# Side-chain swaps in an antibody Fv against a DUF86 protein

The target is a bacterial DUF86 domain-containing protein.

Target sequence: MNPDIVLNKIEVIRRCLSRIEEEYANDDRNLQNFTKQDSIILNLQRCCEASIDLAMHAVSELQVGVPQTSRDAFDILLSQGIIDEKLAGNMKAMVGFRNIAAHDYQAVQLEILKAILNKHLADFIAFTNALKKFASS

Starting Fv, with heavy (HC) and light (LC) chains each numbered sequentially: VH: QVQLVQSGAEVKKPGSSVKVSCKASGYIFTDYDIHWVRQAPGQGLEWIGVIEPFVGDTAYNQKFKGRATITADKSTSTAYMELSSLRSEDTAVYYCAREGVDEDGSYIGLDVWGQGTLVTVSS VL: QIQLTQSPSSLSASVGDRVTITCSASSSVNDIYWYQQKPGKAPKAWIYKTSNLQSGVPSRFSGSGSGTDYTLTISSLQPEDFATYYCQQQFLRSFTFGGGTKVEIK

Co-folded model of the target and the binder:
Amino acid sequence: MNPDIVLNKIEVIRRCLSRIEEEYANDDRNLQNFTKQDSIILNLQRCCEASIDLAMHAVSELQVGVPQTSRDAFDILLSQGIIDEKLAGNMKAMVGFRNIAAHDYQAVQLEILKAILNKHLADFIAFTNALKKFASS
Amino acid sequence: QVQLVQSGAEVKKPGSSVKVSCKASGYIFTDYDIHWVRQAPGQGLEWIGVIEPFVGDTAYNQKFKGRATITADKSTSTAYMELSSLRSEDTAVYYCAREGVDEDGSYIGLDVWGQGTLVTVSS
Amino acid sequence: QIQLTQSPSSLSASVGDRVTITCSASSSVNDIYWYQQKPGKAPKAWIYKTSNLQSGVPSRFSGSGSGTDYTLTISSLQPEDFATYYCQQQFLRSFTFGGGTKVEIK
Repeated sequence: MNPDIVLNKIEVIRRCLSRIEEEYANDDRNLQNFTKQDSIILNLQRCCEASIDLAMHAVSELQVGVPQTSRDAFDILLSQGIIDEKLAGNMKAMVGFRNIAAHDYQAVQLEILKAILNKHLADFIAFTNALKKFASS
Repeated sequence: QVQLVQSGAEVKKPGSSVKVSCKASGYIFTDYDIHWVRQAPGQGLEWIGVIEPFVGDTAYNQKFKGRATITADKSTSTAYMELSSLRSEDTAVYYCAREGVDEDGSYIGLDVWGQGTLVTVSS
Repeated sequence: QIQLTQSPSSLSASVGDRVTITCSASSSVNDIYWYQQKPGKAPKAWIYKTSNLQSGVPSRFSGSGSGTDYTLTISSLQPEDFATYYCQQQFLRSFTFGGGTKVEIK
């Protein structure tokens, strides 16, 4: 895998997570502040986009097919044993969130945002860890 | 075997700096984050910071920001922690520890620890 | 920043006793991680993701909890269980340890 592209996307993902950590501070009450909420959603969208780009790049290096959608890329990584079924499912759900945040910001549901912030930010870290291992092999 | 081997004990004067090394073996160094944790005599564990050695990204406990610098050398599979402007309250055993991850890349604790490096700060 | 309060700070118990150590978080966390440390030694990872035993940890140890309240339990204390136990949480790259609970045998 081209390490410059992997390094760039992992760096983007980690920077976005650091901004989310700063604004959210593991406290749902920060979501009542619209400036913080907007910053959190924007950085989460960017985190999703960088993860999709990383998955697409990794699939292109595998030469095992051409993904038709972003979700296809995660399914291919699963089929190759790079990520497991739980992580692939969660990352595909993040594509759904990114689509809503990018196209219909007013439809972003607070309870879904809370669930992502409480339960699923670690999925981005797990994904970067899996792709680091793939890139270094 | 997966292991972390640290540099030896140090005696330092107040106002100086110390740099502790942590050499990794038995695994791919860039695949796992390295943490630094200290323990003053008779006290609990205190997290200092972390380095992700693949990109070199770091994060620090705010208490140590500005004094602690964590680095890694990929070519020697070695992490370093430097603490500057030493004071007597910096006397502690300093540990490096590897951030463990399971097969889906999720955190499972600091799974491998170095043997510790005693740093004594006295005049 | 999340703070972890362990209780008790120390305890004395007899071989065979059931021992329970608590870890309370200042706000809700997803999981708690436990470490065992014997005097003069580095800590060892002991329990991860609240309830999962690390490799080689005896089955008399268990972990449970959710939200803000977590426990480590030793069902039948053995002489080799003399140690200080630390809880730990992480949120991304924010790591916090509890103050420790020292387990002594009477």

All structures and binding changes here are computed predictions, not laboratory observations.

## Candidate 1: LC L92F

What happens when a leucine in CDR-L3 becomes phenylalanine?

Prediction: Predicted affinity falls. LC L92 rests against target L17, E21 and L121, whereas the phenylalanine variant cannot be placed reliably. Both side chains are hydrophobic, so shape may matter here. The starting design remains the parent, the best so far and the basis for the next swap.

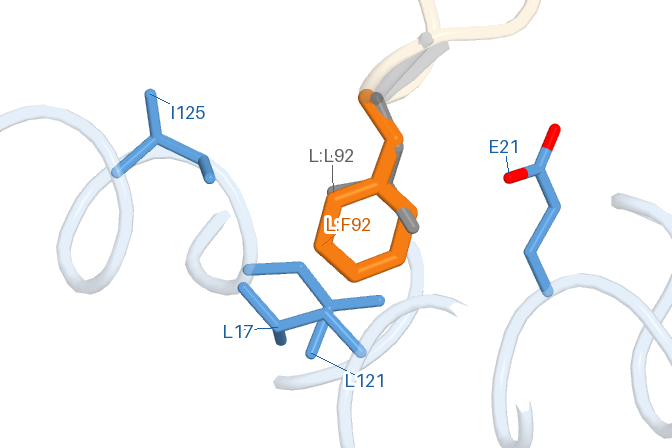
LC L92F beside target L17, E21, L121 and I125, with the old side chain gray, the new one orange and target residues blue. Here and below, any dashes link polar atoms that lie close in one sampled model; the discussion ignores those that don't recur across predictions.

## Candidate 2: HC D104W

How does tryptophan fare in place of an aspartate in CDR-H3?

Prediction: The swap lowers predicted affinity. HC D104 lies against target D84, pairing two negative charges. Tryptophan removes one, but the model settles on no trustworthy pose, so contacts cannot explain the loss. The parent stays.

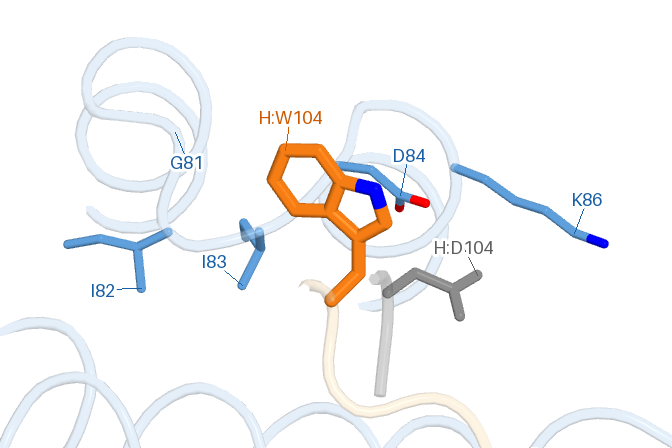
HC D104W near target G81, I82, I83, D84 and K86.

## Candidate 3: HC D57F

What if an aspartate in CDR-H2 gives way to an aromatic ring?

Prediction: Predicted affinity rises sharply. HC D57 only grazes target R14, while phenylalanine packs against both R14 and S18. Arginine offers a flat guanidinium group and a hydrocarbon stem, and the ring probably benefits from covering that surface. Elsewhere, HC Y32 gains packing and a hydrogen bond with target K133, and HC E52 gains a salt bridge to target R14. This candidate becomes the parent.

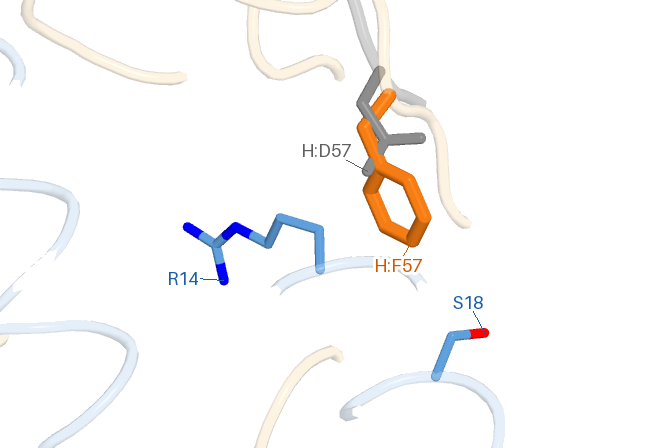
HC D57F with target R14 and S18.

## Candidate 4: LC R93F

Does CDR-L3 do better with arginine or phenylalanine at this position?

Prediction: With phenylalanine, predicted affinity rises. LC R93 makes a backbone hydrogen bond to target E21 but holds its positive charge near target R14. The ring instead lies across target R14, L17, S18 and I125, and neighboring LC S94 gains a hydrogen bond to target E21.

Two salt bridges go, from HC D33 to target K132 and from HC E52 to target R14. Added packing and relief from repulsion seem to outweigh them, and the swap is carried forward.

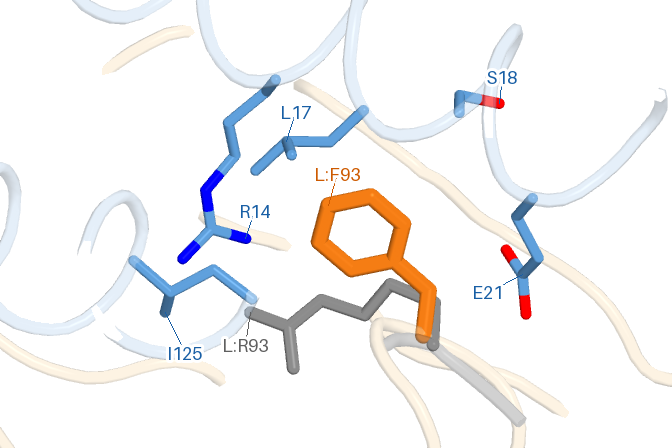
LC R93F among target R14, L17, S18, E21 and I125.

## Candidate 5: HC D31L + HC D104S

What comes of replacing two aspartates, in CDR-H1 and CDR-H3, with neutral residues?

Prediction: Together they raise predicted affinity. At HC 31, leucine gives up a hydrogen bond to target S136 but touches target K132 as well as K133, plausibly along their hydrocarbon stems. At HC 104, serine turns a like-charge encounter with target D84 into a hydrogen bond. Either swap could be responsible, and both enter the parent.

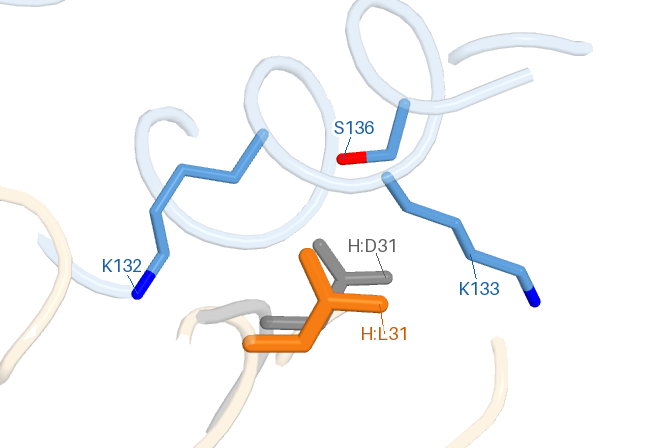
HC D31L beside target K132, K133 and S136.

## Candidate 6: LC N30Y + LC S94P

How does the light chain take a tyrosine in CDR-L1 and a proline in CDR-L3?

Prediction: Predicted affinity falls steeply. In the parent, LC N30 hydrogen-bonds to the backbone of target N118, and LC S94 bonds to target E21 through both backbone and side chain. The variant has no dependable pose. Proline lacks serine's hydroxyl and backbone NH, which may matter, but the tyrosine could also be at fault. Neither is kept.

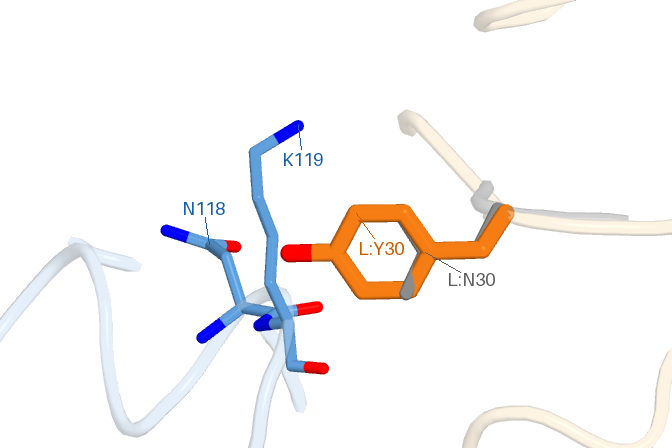
LC N30Y, laid onto the parent's pose, near target N118 and K119.

## Candidate 7: HC F57D

Now that other positions have changed, what does restoring this aspartate do?

Prediction: It brings predicted affinity down. The aspartate forms a salt bridge with target R14, but the ring's packing on R14 and S18 is gone. HC D33 also loses its bridge to that arginine, and HC V101 and S104 lose contacts with target N129 and D84, respectively. One new charge pair apparently cannot repay all this, so the parent keeps HC F57.

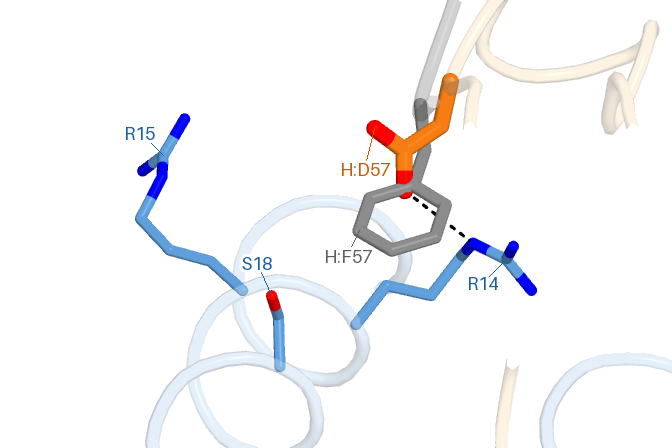
HC F57D with target R14, R15 and S18.

## Candidate 8: HC S104K + HC G105I

What if two small CDR-H3 neighbors both grow?

Prediction: Predicted affinity falls. Despite its opposite charge, lysine merely brushes target D84, where serine makes a hydrogen bond. Isoleucine meets target A126, N129 and A130, but glycine's backbone hydrogen bond to N129 disappears. HC V101 and Y107 lose contacts too, suggesting that the loop shifts, though neither swap can be singled out. The parent is unchanged.

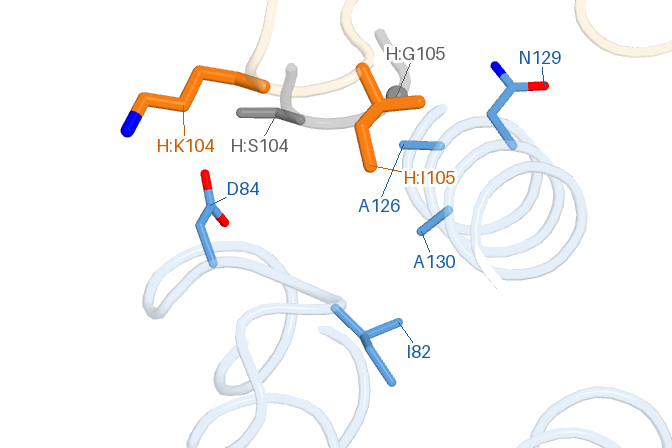
HC S104K + HC G105I near target I82, D84, A126, N129 and A130.

## Candidate 9: HC S106Q + HC Y107N

Farther along that loop, what is the effect of two amide side chains?

Prediction: Predicted affinity holds about level. HC S106 skims target A126, and glutamine is similarly marginal beside target D123 and A126. HC Y107 hydrogen-bonds to target R14 and leans on I125, while asparagine finds no lasting contact. The tyrosine may contribute less than its contacts suggest. The parent stands.

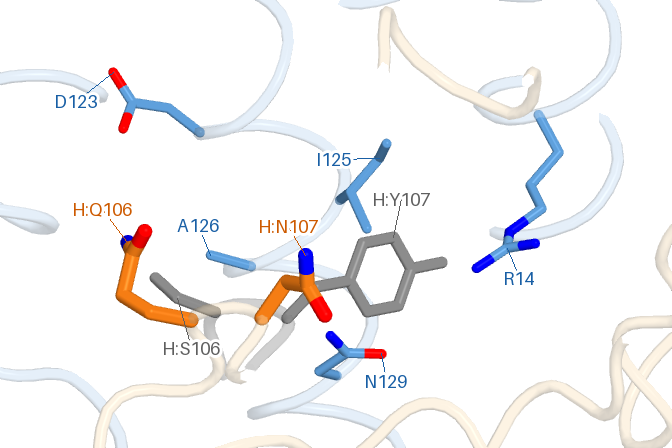
HC S106Q + HC Y107N with target R14, D123, I125, A126 and N129.

## Candidate 10: HC E52D + HC Y107S

Suppose a CDR-H2 acid is shortened while that tyrosine becomes serine: what follows?

Prediction: Little changes in predicted affinity. Aspartate at HC 52 keeps glutamate's salt bridge to target K132 and adds one to R14, while HC D33 regains its bridge to target K132. Serine at HC 107 loses the tyrosine's contacts. Gains and losses may cancel, or both may be small. Neither swap is adopted.

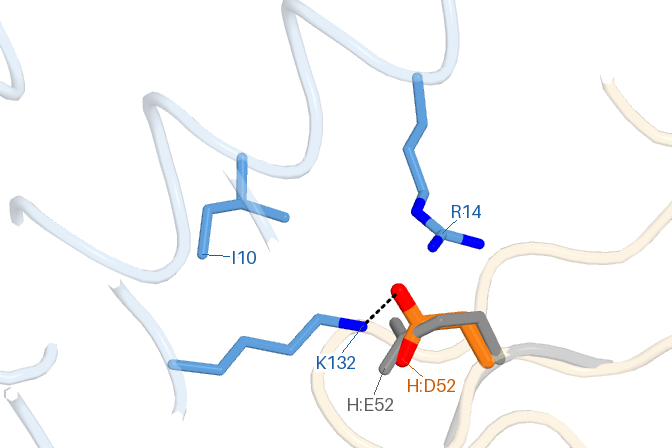
HC E52D beside target I10, R14 and K132.

## Candidate 11: LC F91I

How does a branched side chain compare with this CDR-L3 ring?

Prediction: The two give about the same predicted affinity. LC F91 spans target E21, Y24, N26 and L121, and isoleucine reaches only N26. LC S94 also loses its backbone hydrogen bond to target E21. The contacts do not explain why this costs so little. The parent retains phenylalanine.

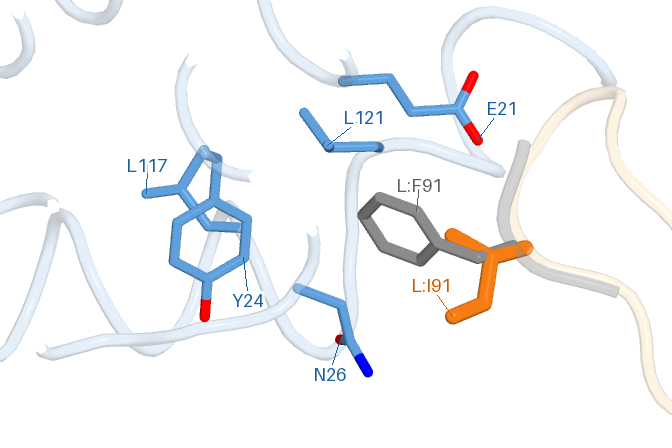
LC F91I among target E21, Y24, N26, L117 and L121.

## Candidate 12: LC L92K

What does lysine do in place of the adjacent leucine?

Prediction: Predicted affinity drops sharply. Lysine touches the same target residues as leucine, L17, E21 and L121, but makes no salt bridge with E21. Its charge probably pays for shedding water beside two leucines and gets little back. HC V101 and Y107 also lose contacts, and new light-chain hydrogen bonds to target N26 and E21 do not compensate. The swap is discarded.

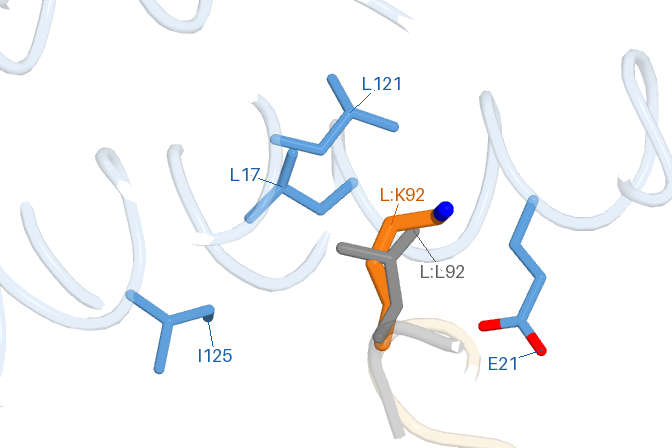
LC L92K with target L17, E21, L121 and I125.

## Candidate 13: HC F57D + LC F93R

What happens when these two positions revert together?

Prediction: The fall in predicted affinity is large. Both rings in the parent cover target R14 and S18, with LC F93 extending to target L17 and I125. Now aspartate hardly reaches R14, and arginine again sets a like charge beside it. The loss exceeds that of HC F57D alone, supporting a separate contribution from LC F93. Both rings stay in the parent.

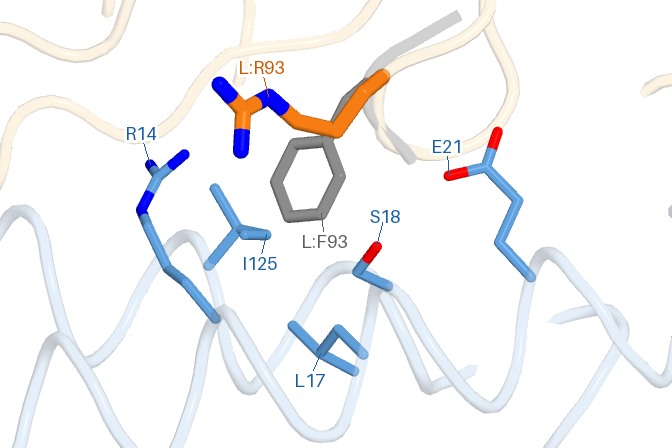
LC F93R among target R14, L17, S18, E21 and I125.

## Candidate 14: HC S104G + HC Y107S

How does CDR-H3 respond to trimming two side chains?

Prediction: Predicted affinity is essentially steady. Glycine gives up the hydrogen bond to target D84 and makes only glancing contact with target D84, L87 and A126. Serine at HC 107 lets go of target R14 and I125. Neither original side chain appears essential, but the parent is not displaced.

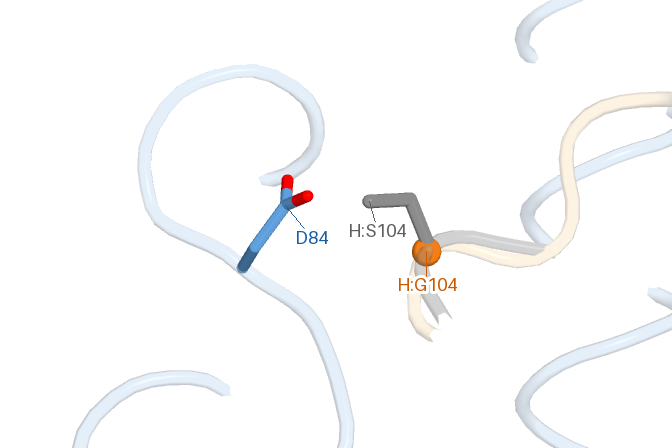
HC S104G beside target D84.

## Candidate 15: HC S104Y + HC Y107W

And if the same two side chains are enlarged?

Prediction: Again, predicted affinity hardly moves. Tyrosine at HC 104 trades the hydrogen bond for packing against target I83 and D84. Tryptophan at HC 107 stays on target I125 but loses the bond to R14. Since a ring is tolerated at HC 104 here, bulk alone is unlikely to explain candidate 2. The parent carries on.

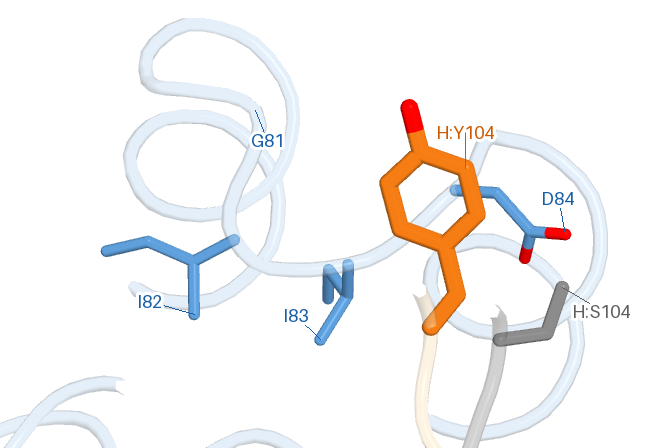
HC S104Y near target G81, I82, I83 and D84.

## Candidate 16: HC F54L + LC F91R

What results from replacing one ring in each chain?

Prediction: The pair leaves predicted affinity roughly unchanged. Leucine at HC 54 keeps target L7 and K132 but loses V6 and I10. Arginine at LC 91 exchanges most of the ring's packing for a salt bridge to target E21 and a hydrogen bond to the backbone of target L117. Polar gains may offset lost packing, though the swaps are not tested separately. Neither is retained.

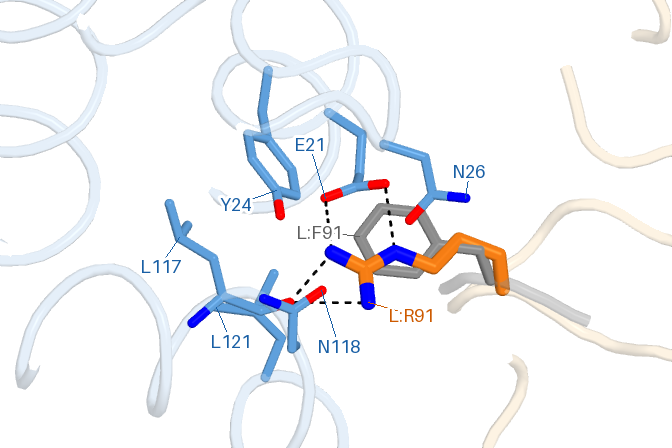
LC F91R with target E21, Y24, N26, L117, N118 and L121.

## Candidate 17: LC L92Q

How does glutamine, polar but uncharged, compare with leucine?

Prediction: Predicted affinity falls a long way, and no reliable pose emerges to compare with leucine's contacts on target L17, E21 and L121. Taken with phenylalanine and lysine, this suggests that the site needs both leucine's nonpolar character and something close to its shape. The parent keeps LC L92.

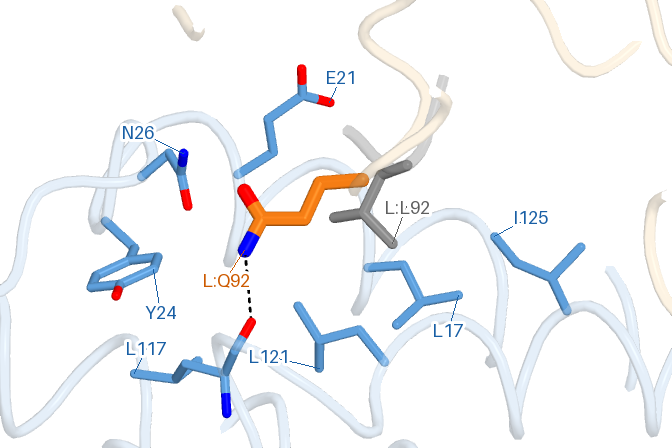
LC L92Q amid target L17, E21, Y24, L121 and I125.

## HC D31L + HC D57F + HC D104S + LC R93F

Candidate 5 ranks best in the series, with predicted affinity far above that of the starting design and a confidently modelled interface.

Its sequence: VH: QVQLVQSGAEVKKPGSSVKVSCKASGYIFTLYDIHWVRQAPGQGLEWIGVIEPFVGFTAYNQKFKGRATITADKSTSTAYMELSSLRSEDTAVYYCAREGVDESGSYIGLDVWGQGTLVTVSS VL: QIQLTQSPSSLSASVGDRVTITCSASSSVNDIYWYQQKPGKAPKAWIYKTSNLQSGVPSRFSGSGSGTDYTLTISSLQPEDFATYYCQQQFLFSFTFGGGTKVEIK

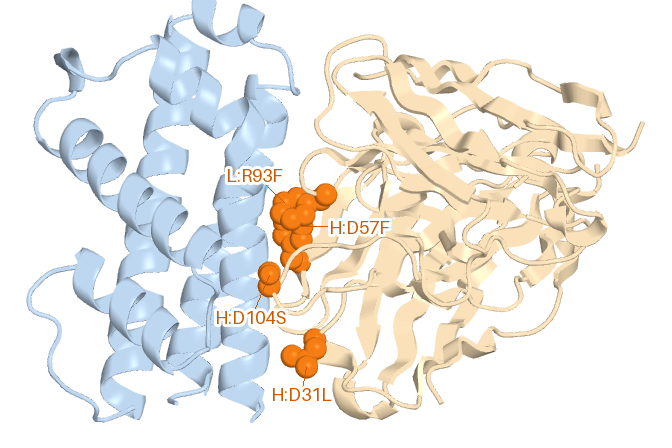
The whole complex, with the target pale blue, the binder pale orange and side chains that differ from the start as orange spheres.

## What does this target want from a binder?

The predictions favor nonpolar packing along the target helix bearing R14, L17, S18 and E21. Phenylalanines at HC 57 and LC 93 and leucine at LC 92 have the clearest support, each from single swaps. Around them, HC D33 and E52 supply acidic partners for target R14 and K132.

Leucine at HC 31 and serine at HC 104 are favored as a pair. Keeping the hydrogen bonds of LC N30, LC S94 and HC G105 also looks prudent, though that evidence comes only from combined swaps. HC 107 and LC 91 accept varied side chains despite their contacts.

The predictions disfavor aspartate at HC 57 even when it forms a salt bridge, a positive charge at LC 93 beside target R14, tryptophan at HC 104, and a polar, charged or aromatic replacement for LC L92.